Researcher: The surface this minibinder covers spans helices, strands and loops of a steroid delta-isomerase from Cytophagales.

The target sequence is: MKYVIALLILLPTLGYSQTPTELADLQLKGYNERNIELFLEAYSDTVKVYNFPNQLMYTGKTTMRQNYAGMFTNLPDLHCTIKSRVVVGNTVIDEEQVLFRKGQPEFHAVAIYKIANGKIQEVYFIAER

The starting binder is: GYLEELLKELDEVKEEIKKNPDQKLLEKYKEKVVDIMLKFLPHAAPRLYVKIIQVFGKIGNAKTPEELAKSGIEKLKEVIKEQIEIEKEEQ

This is the structural model for those sequences.
């Protein structure tokens, strides 16, 4: 007699979805660990990145990988601290302080994340200088 | 000014690479370029932020000293020159 063992553990994967805050935190964790695959997991394949309000800088996760992977490899001190956060619906707004190298001035910026379909679809940067 | 001096420093790194393109020195050359980038950052206008990230990507992704010179250094020079033009408009 052959047996059939049905594994009924699929329920946790059904209905699983990351909130806007969880997605923003996922990419922040990837950034601060300099883990490119973890960072990219939060983003849609067709993510659009803007300079606020509407200057499109690039599209796509492939280009995003190119922009960030080298940075993660070459900046061992890279760290982003979230100074404040606003969450409204599917929008997360992070006030950021970014350290590129210990002993150098930090960069102050705002990132706006728009979430849909379980991924970050748009990012808008406002850099304070 | 000091932005032009940074362009000069970048040209010096390019010449150093040309004279000694030894693969073992790639990480040393990347450190020099990142140091110059960090001298630039306090002067950068807010609208250059995404381009700054892109420069770090080109520096980091360079697999040879020649690629660093042609891609990373040239992109950084382009962004610094853009800042120089922004400053001229503000005067």
């Amino acid at each position: 007699m052959k047996y059939v063992i049905a594994l009924l553990i699929l329920l946790p994967t059904l209905g699983y979805s990351q909130t806007p805050t969880e997605l923003a935190d996922l990419q922040l964790k990837g950034y601060n660990e300099r883990n490119i695959e973890l960072f990219l997991e939060a983003y849609s394949d067709t993510v659009k990145v803007y300079n606020f309000p509407n200057q499109l800088m690039y599209t796509g996760k492939t280009t995003m990988r190119q922009n960030y992977a080298g940075m993660f490899t070459n900046l061992p001190d890279l760290h982003c601290t979230i100074k404040s956060r606003v969450v409204v619906g599917n929008t997360v707004i992070d006030e950021e302080q970014v350290l590129f190298r210990k002993g150098q001035p930090e960069f102050h910026a705002v990132a706006i994340y728009k979430i849909a379909n379980g991924k970050i679809q748009e990012v808008y940067f406002i850099a304070e200088r | 000014g000091y932005l032009e001096e940074l362009l000069k420093e970048l040209d010096e790194v390019k010449e150093e690479i040309k004279k000694n393109p030894d693969q073992k020195l790639l990480e040393k050359y990347k450190e020099k370029v990142v140091d110059i980038m960090l001298k630039f950052l306090p002067h950068a206008a807010p609208r250059l932020y995404v381009k700054i990230i892109q420069v770090f990507g080109k520096i980091g992704n360079a697999k040879t000293p020649e690629e660093l010179a042609k891609s990373g250094i040239e992109k950084l020079k382009e962004v610094i020159k853009e800042q120089i033009e922004i400053e001229k408009e503000e005067q």

How are candidates judged?

Modeller: All structures and outcomes here are computed, not measured. Each candidate mutates the best binder so far, called the parent, and is compared with it.

Researcher: Binder Y49, in helix 3, rests against target F107, A109 and F125. Is Y49M likely to strengthen binding?

Modeller: No, it is predicted to weaken it, so the parent stays. Methionine keeps only target F107, although binder Q54 gains contact with target N67. A flexible chain may cover these strands less well than a broad ring.

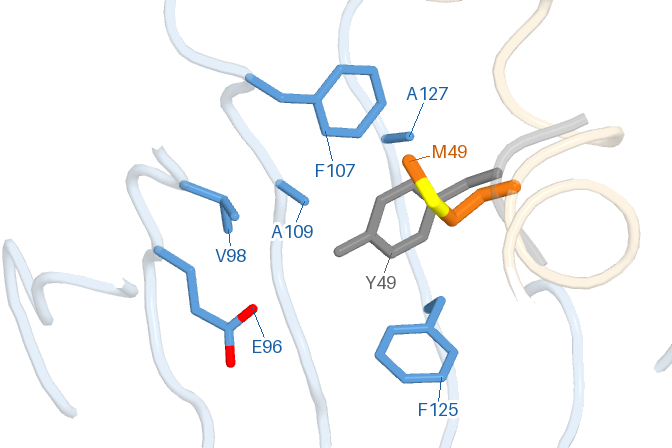
Y49M, with the old side chain gray, the new one orange, and target residues including F107, A109 and F125 blue. Each close-up shows one of several predicted models, with close polar atoms joined by dashes; the text goes by what most predictions agree on, which may be fewer bonds.

Researcher: Also in helix 3, I53 lies against target N67, Y68 and M71, while N61 grazes target Q66. Would Y49N, I53M and N61D together bind more tightly or more loosely than the parent?

Modeller: Far more loosely, by prediction, and they are dropped. No reliable pose emerges. Polar asparagine may suit the hydrophobic patch poorly, but no single mutation can be blamed.

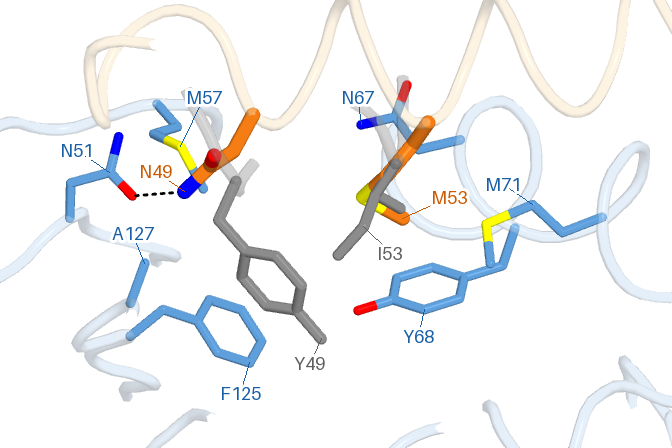
Y49N and I53M near target residues including N67, Y68, M71 and F125.

Researcher: Binder L38, in helix 2, touches target R101. Does L38F show enhanced affinity over the parent?

Modeller: Yes, predicted affinity is enhanced, and this becomes the parent. Phenylalanine keeps target R101 and adds L75, F100 and Q104, while binder Q54 meets target N67. The larger side chain probably reaches across these loops more easily.

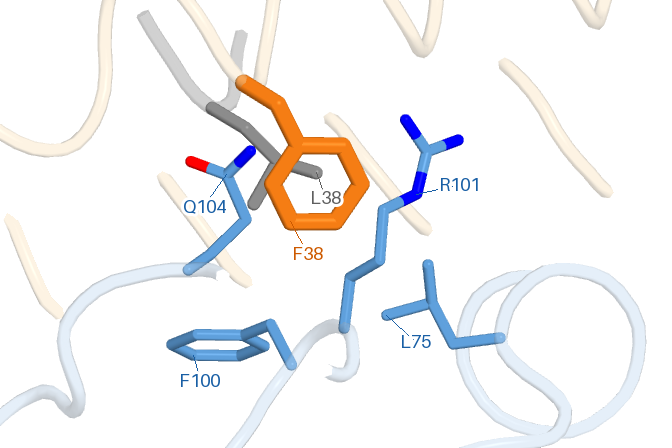
L38F with target L75, F100, R101 and Q104.

Researcher: Is Y49L, replacing the ring against target F107, A109 and F125, an improvement for binding?

Modeller: No, it is predicted to be a large step backward, so tyrosine stays. Leucine touches target F107, F125 and A127 but loses A109. In this parent, hydrophobicity alone seems insufficient to replace the ring.

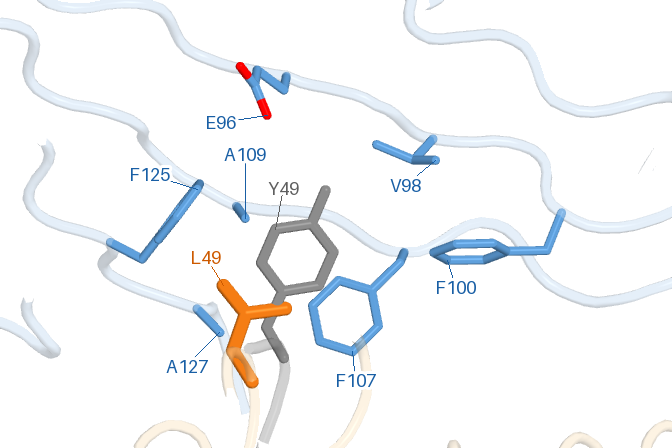
Y49L among target residues including F107, A109, F125 and A127.

Researcher: Binder E90, in helix 4, just brushes target R129. Does E90M undermine what the parent does well?

Modeller: No, it keeps pace in the predictions, though it is not adopted. Methionine finds no lasting target contact, which suggests that the negative charge here contributes little.

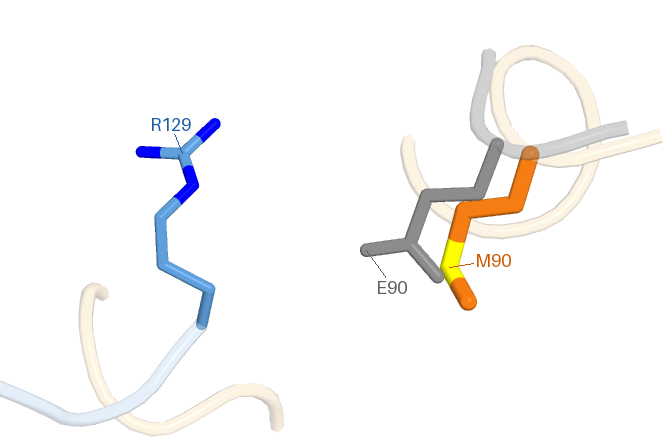
E90M with target R129.

Researcher: Binder F38 contacts target L75, F100, R101 and Q104, and binder L41 touches target F100. Binder N61 now hydrogen-bonds to the backbone of target Q66 and G70. Are F38L, L41S and N61V together likely to strengthen binding?

Modeller: No, they are predicted to weaken it greatly, and the parent stands. Leucine keeps target L75, F100 and R101, with a backbone hydrogen bond to Q104. Serine still touches target F100, but binder F56 no longer does. Valine rests on target Q66 without asparagine's hydrogen bonds. Both reduced packing and lost polar contacts could contribute.

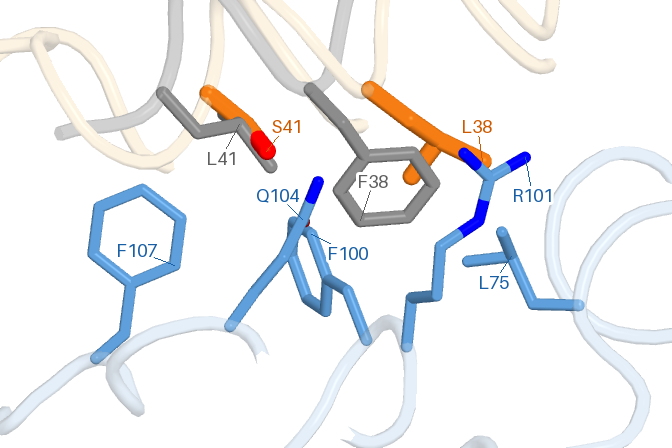
F38L and L41S with target L75, F100, R101, Q104 and F107.

Researcher: Does F38V alone, replacing that same ring against the target loops, show enhanced affinity?

Modeller: No, predicted affinity is diminished, so phenylalanine stays. Valine retains target R101 and Q104 but seems too short to reach L75 and F100. Binder V34 gains target N74, while binder N61 loses its hydrogen bond to target G70.

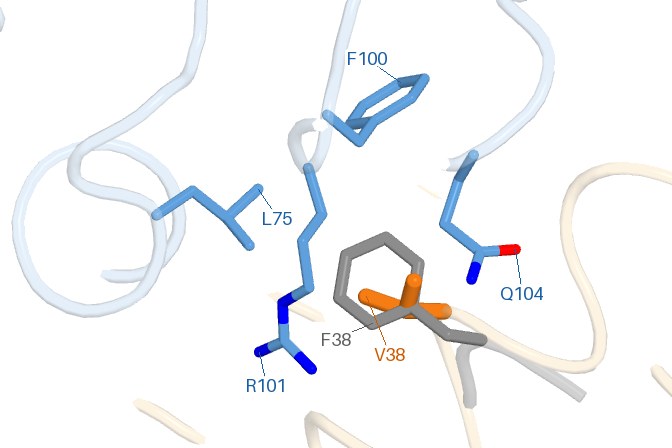
F38V with target L75, F100, R101 and Q104.

Researcher: Binder G60, in helix 3, skims target G70, T73 and N74. Is G60S an improvement over the parent?

Modeller: No, it is a large predicted step backward, and glycine is kept. The candidate has no dependable pose. The binder and target helices may approach too closely here to admit even serine's small side chain.

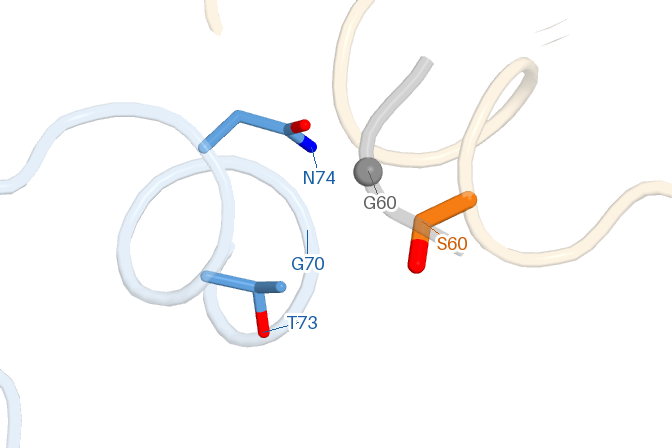
G60S with target G70, T73 and N74.

Researcher: Does F38M undermine what the parent's ring does against target L75, F100, R101 and Q104?

Modeller: No, it builds on it, with better predicted binding, and becomes the parent. Methionine contacts target F100, R101 and Q104 but loses L75, so the contacts don't explain the gain. Perhaps its long, flexible chain settles comfortably among the loops.

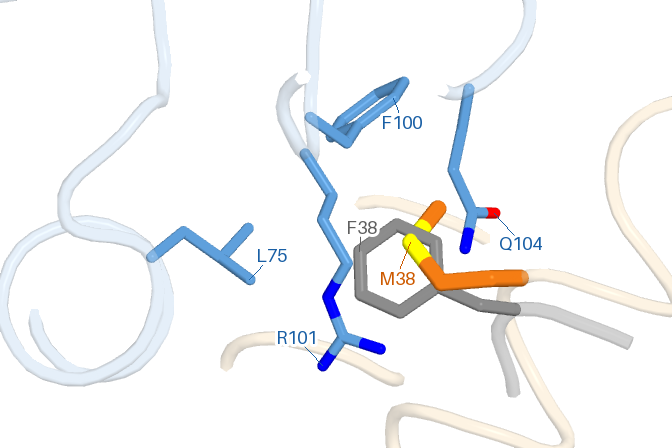
F38M with target L75, F100, R101 and Q104.

Researcher: Binder E31, in helix 2, has no lasting target contact. In helix 3, V50 sits against target M57, Y58 and F125, and I53 against target N67, Y68 and M71. Are E31R, V50R and I53F together likely to strengthen binding?

Modeller: No, they are expected to weaken it greatly and are discarded. The binder cannot be placed reliably. A buried charge at position 50 or crowding at 53 is plausible, but the effects cannot be separated.

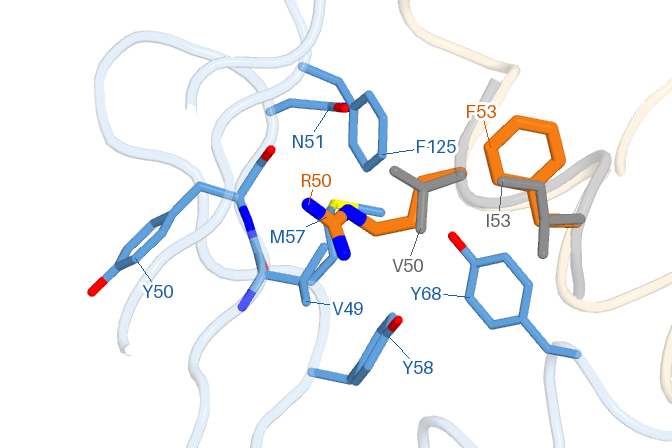
I53F and V50R laid onto the parent's pose, with target residues including M57, Y58, Y68 and F125.

Researcher: Binder V34, in helix 2, lightly touches target L75 and R101. Would V34L bind more tightly or more loosely?

Modeller: Neither; it is predicted to bind about as well, and the parent stays. Leucine rests on target N74, a contact that apparently adds little.

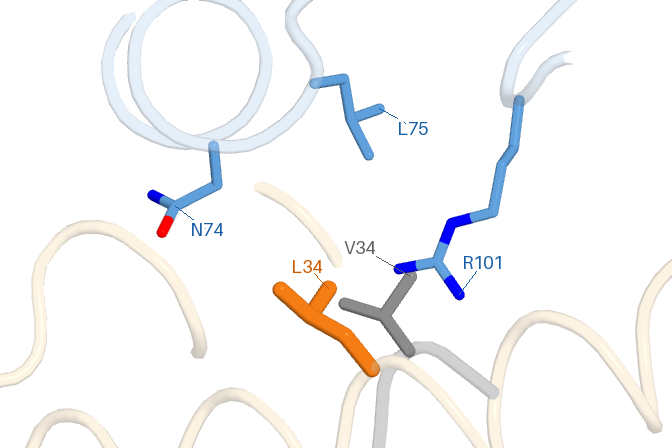
V34L with target N74, L75 and R101.

Researcher: In binder helix 2, Q23 has no persistent target contact, V34 grazes target L75 and R101, and M38 meets target F100, R101 and Q104. Do Q23P, V34L and M38F together show enhanced affinity?

Modeller: Yes, computed affinity is enhanced, and all three pass into the new parent. Proline makes no steady contact, leucine brushes target N74 and R101, and phenylalanine adds target L75 to methionine's contacts. Earlier, V34L alone was neutral and methionine outdid phenylalanine. Proline might help by stiffening the start of the helix, or the mutations may cooperate, but none can take individual credit.

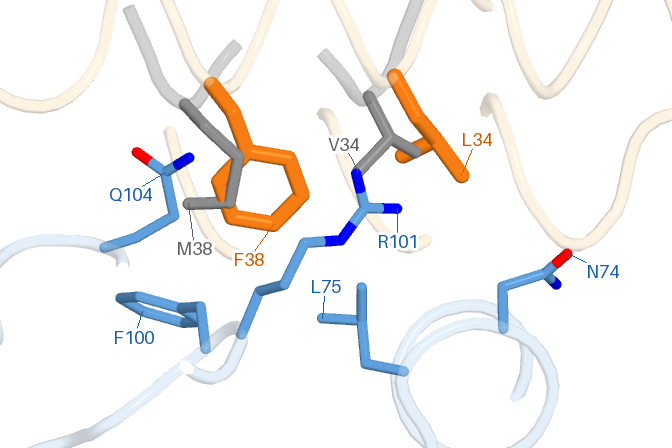
M38F and V34L with target N74, L75, F100, R101 and Q104.

Researcher: In this parent, Y49 lies against target V98, F107, A109 and F125. Is Y49L an improvement here?

Modeller: No, predicted binding is on par, and tyrosine stays. Leucine keeps target F107 and F125, and binder P46 gains target A127. The same mutation was very costly earlier, so the ring's value seems to depend on the rest of the binder. The contacts don't clearly show why.

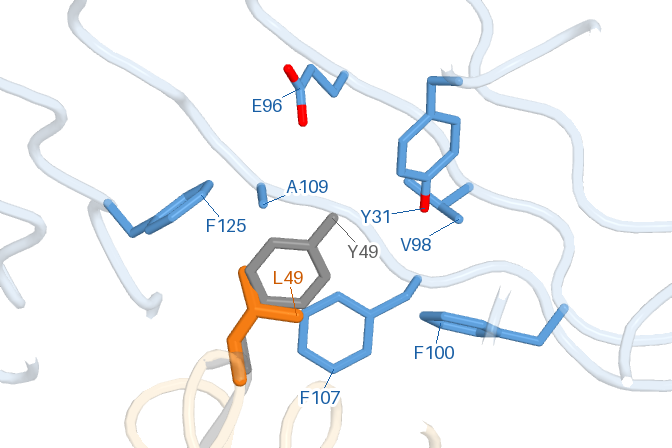
Y49L among target residues including V98, F107, A109 and F125.

Researcher: Does I53V undermine what the parent's isoleucine does against target N67, Y68 and M71?

Modeller: No, it is predicted to keep pace, without replacing the parent. Valine holds the same contacts, so a smaller branched side chain seems sufficient. Target A127 trades binder R47 for binder P46, and binder Y49 loses target A109.

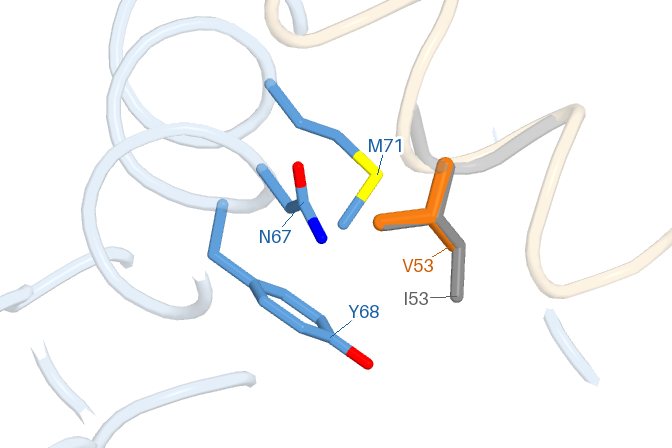
I53V with target N67, Y68 and M71.

Researcher: Binder F38 again spans target L75, F100, R101 and Q104. Is F38L by itself likely to strengthen binding?

Modeller: No, it is predicted to weaken it greatly, so phenylalanine remains. Leucine touches target R101 and makes a backbone hydrogen bond to Q104, but loses L75 and F100. Binder N61 also loses its bond to target G70. Leucine probably fills this site less well than the longer phenylalanine or methionine.

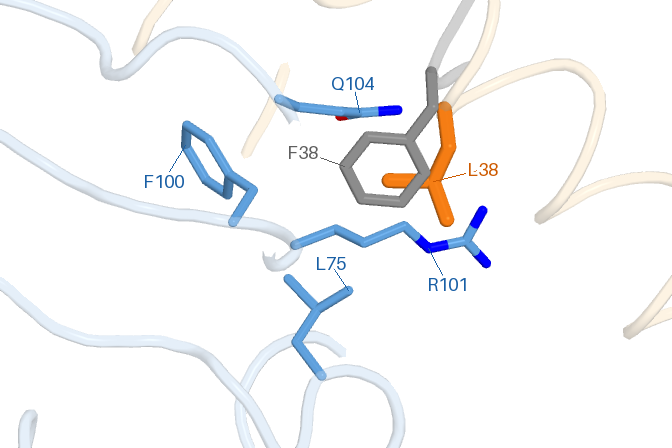
F38L with target L75, F100, R101 and Q104.

Researcher: Binder L41, in helix 2, leans on target F100. Would L41V bind more tightly or more loosely?

Modeller: Neither; modelled binding is about the same, and leucine is kept. Valine touches target F107 instead, and target A127 again trades binder R47 for binder P46. One aromatic neighbour may compensate for the other.

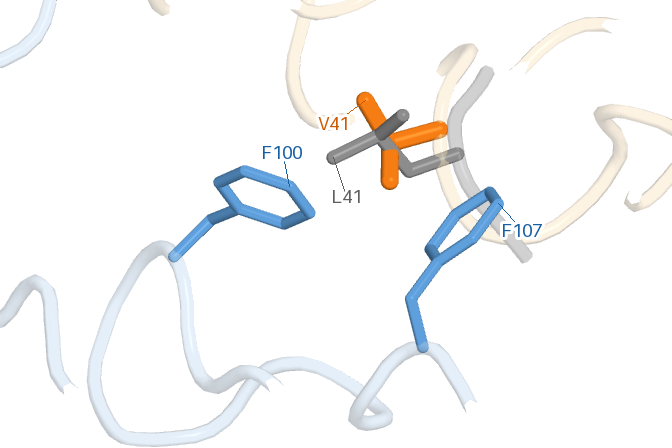
L41V with target F100 and F107.

Researcher: Which design is best overall?

Modeller: The one carrying Q23P, V34L and L38F relative to the start. It has a confidently modelled interface and is predicted to bind far better than the starting binder.

Its sequence is: GYLEELLKELDEVKEEIKKNPDPKLLEKYKEKVLDIMFKFLPHAAPRLYVKIIQVFGKIGNAKTPEELAKSGIEKLKEVIKEQIEIEKEEQ

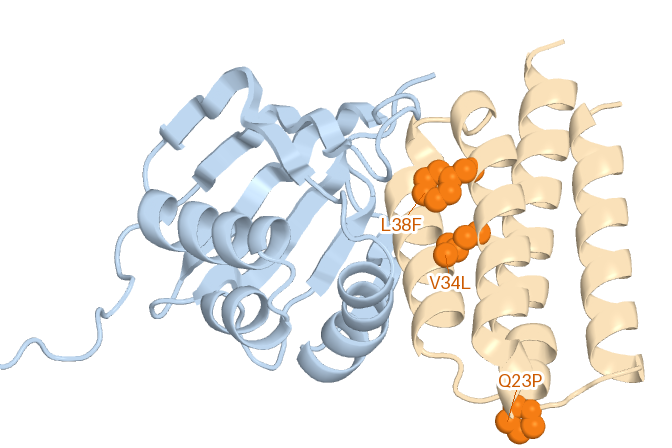
The whole final complex, with the target pale blue, the binder pale orange, and side chains that differ from the start as orange spheres.

Researcher: What does this target want from a binder?

Modeller: The predictions favor a hydrophobic face built from binder helices 2 and 3. The clearest preference is at binder position 38, for phenylalanine or methionine reaching target F100, R101 and Q104. Leucine and valine fare worse there.

On binder helix 3, tyrosine is the safest choice at 49, against target F107, A109 and F125; leucine matches it only in one background. Isoleucine or valine suits 53, against target N67, Y68 and M71. Binder V50 covers target M57, Y58 and F125, and binder F56 covers target M71, L75 and F100, though neither is tested alone. On helix 2, positions 34 and 41 accept leucine or valine.

Around this face, binder D35 forms a salt bridge with target R101, and binder N61 hydrogen-bonds to the target backbone, but their separate worth is unknown. Binder E90 pairs with target R129 in the final model, yet was replaceable earlier.

The predictions favor keeping glycine at binder position 60, where even serine is very costly. More tentatively, since the evidence comes from combined mutations, they favor avoiding polar or charged side chains at 41, 49 and 50, and longer or bulkier ones at 53.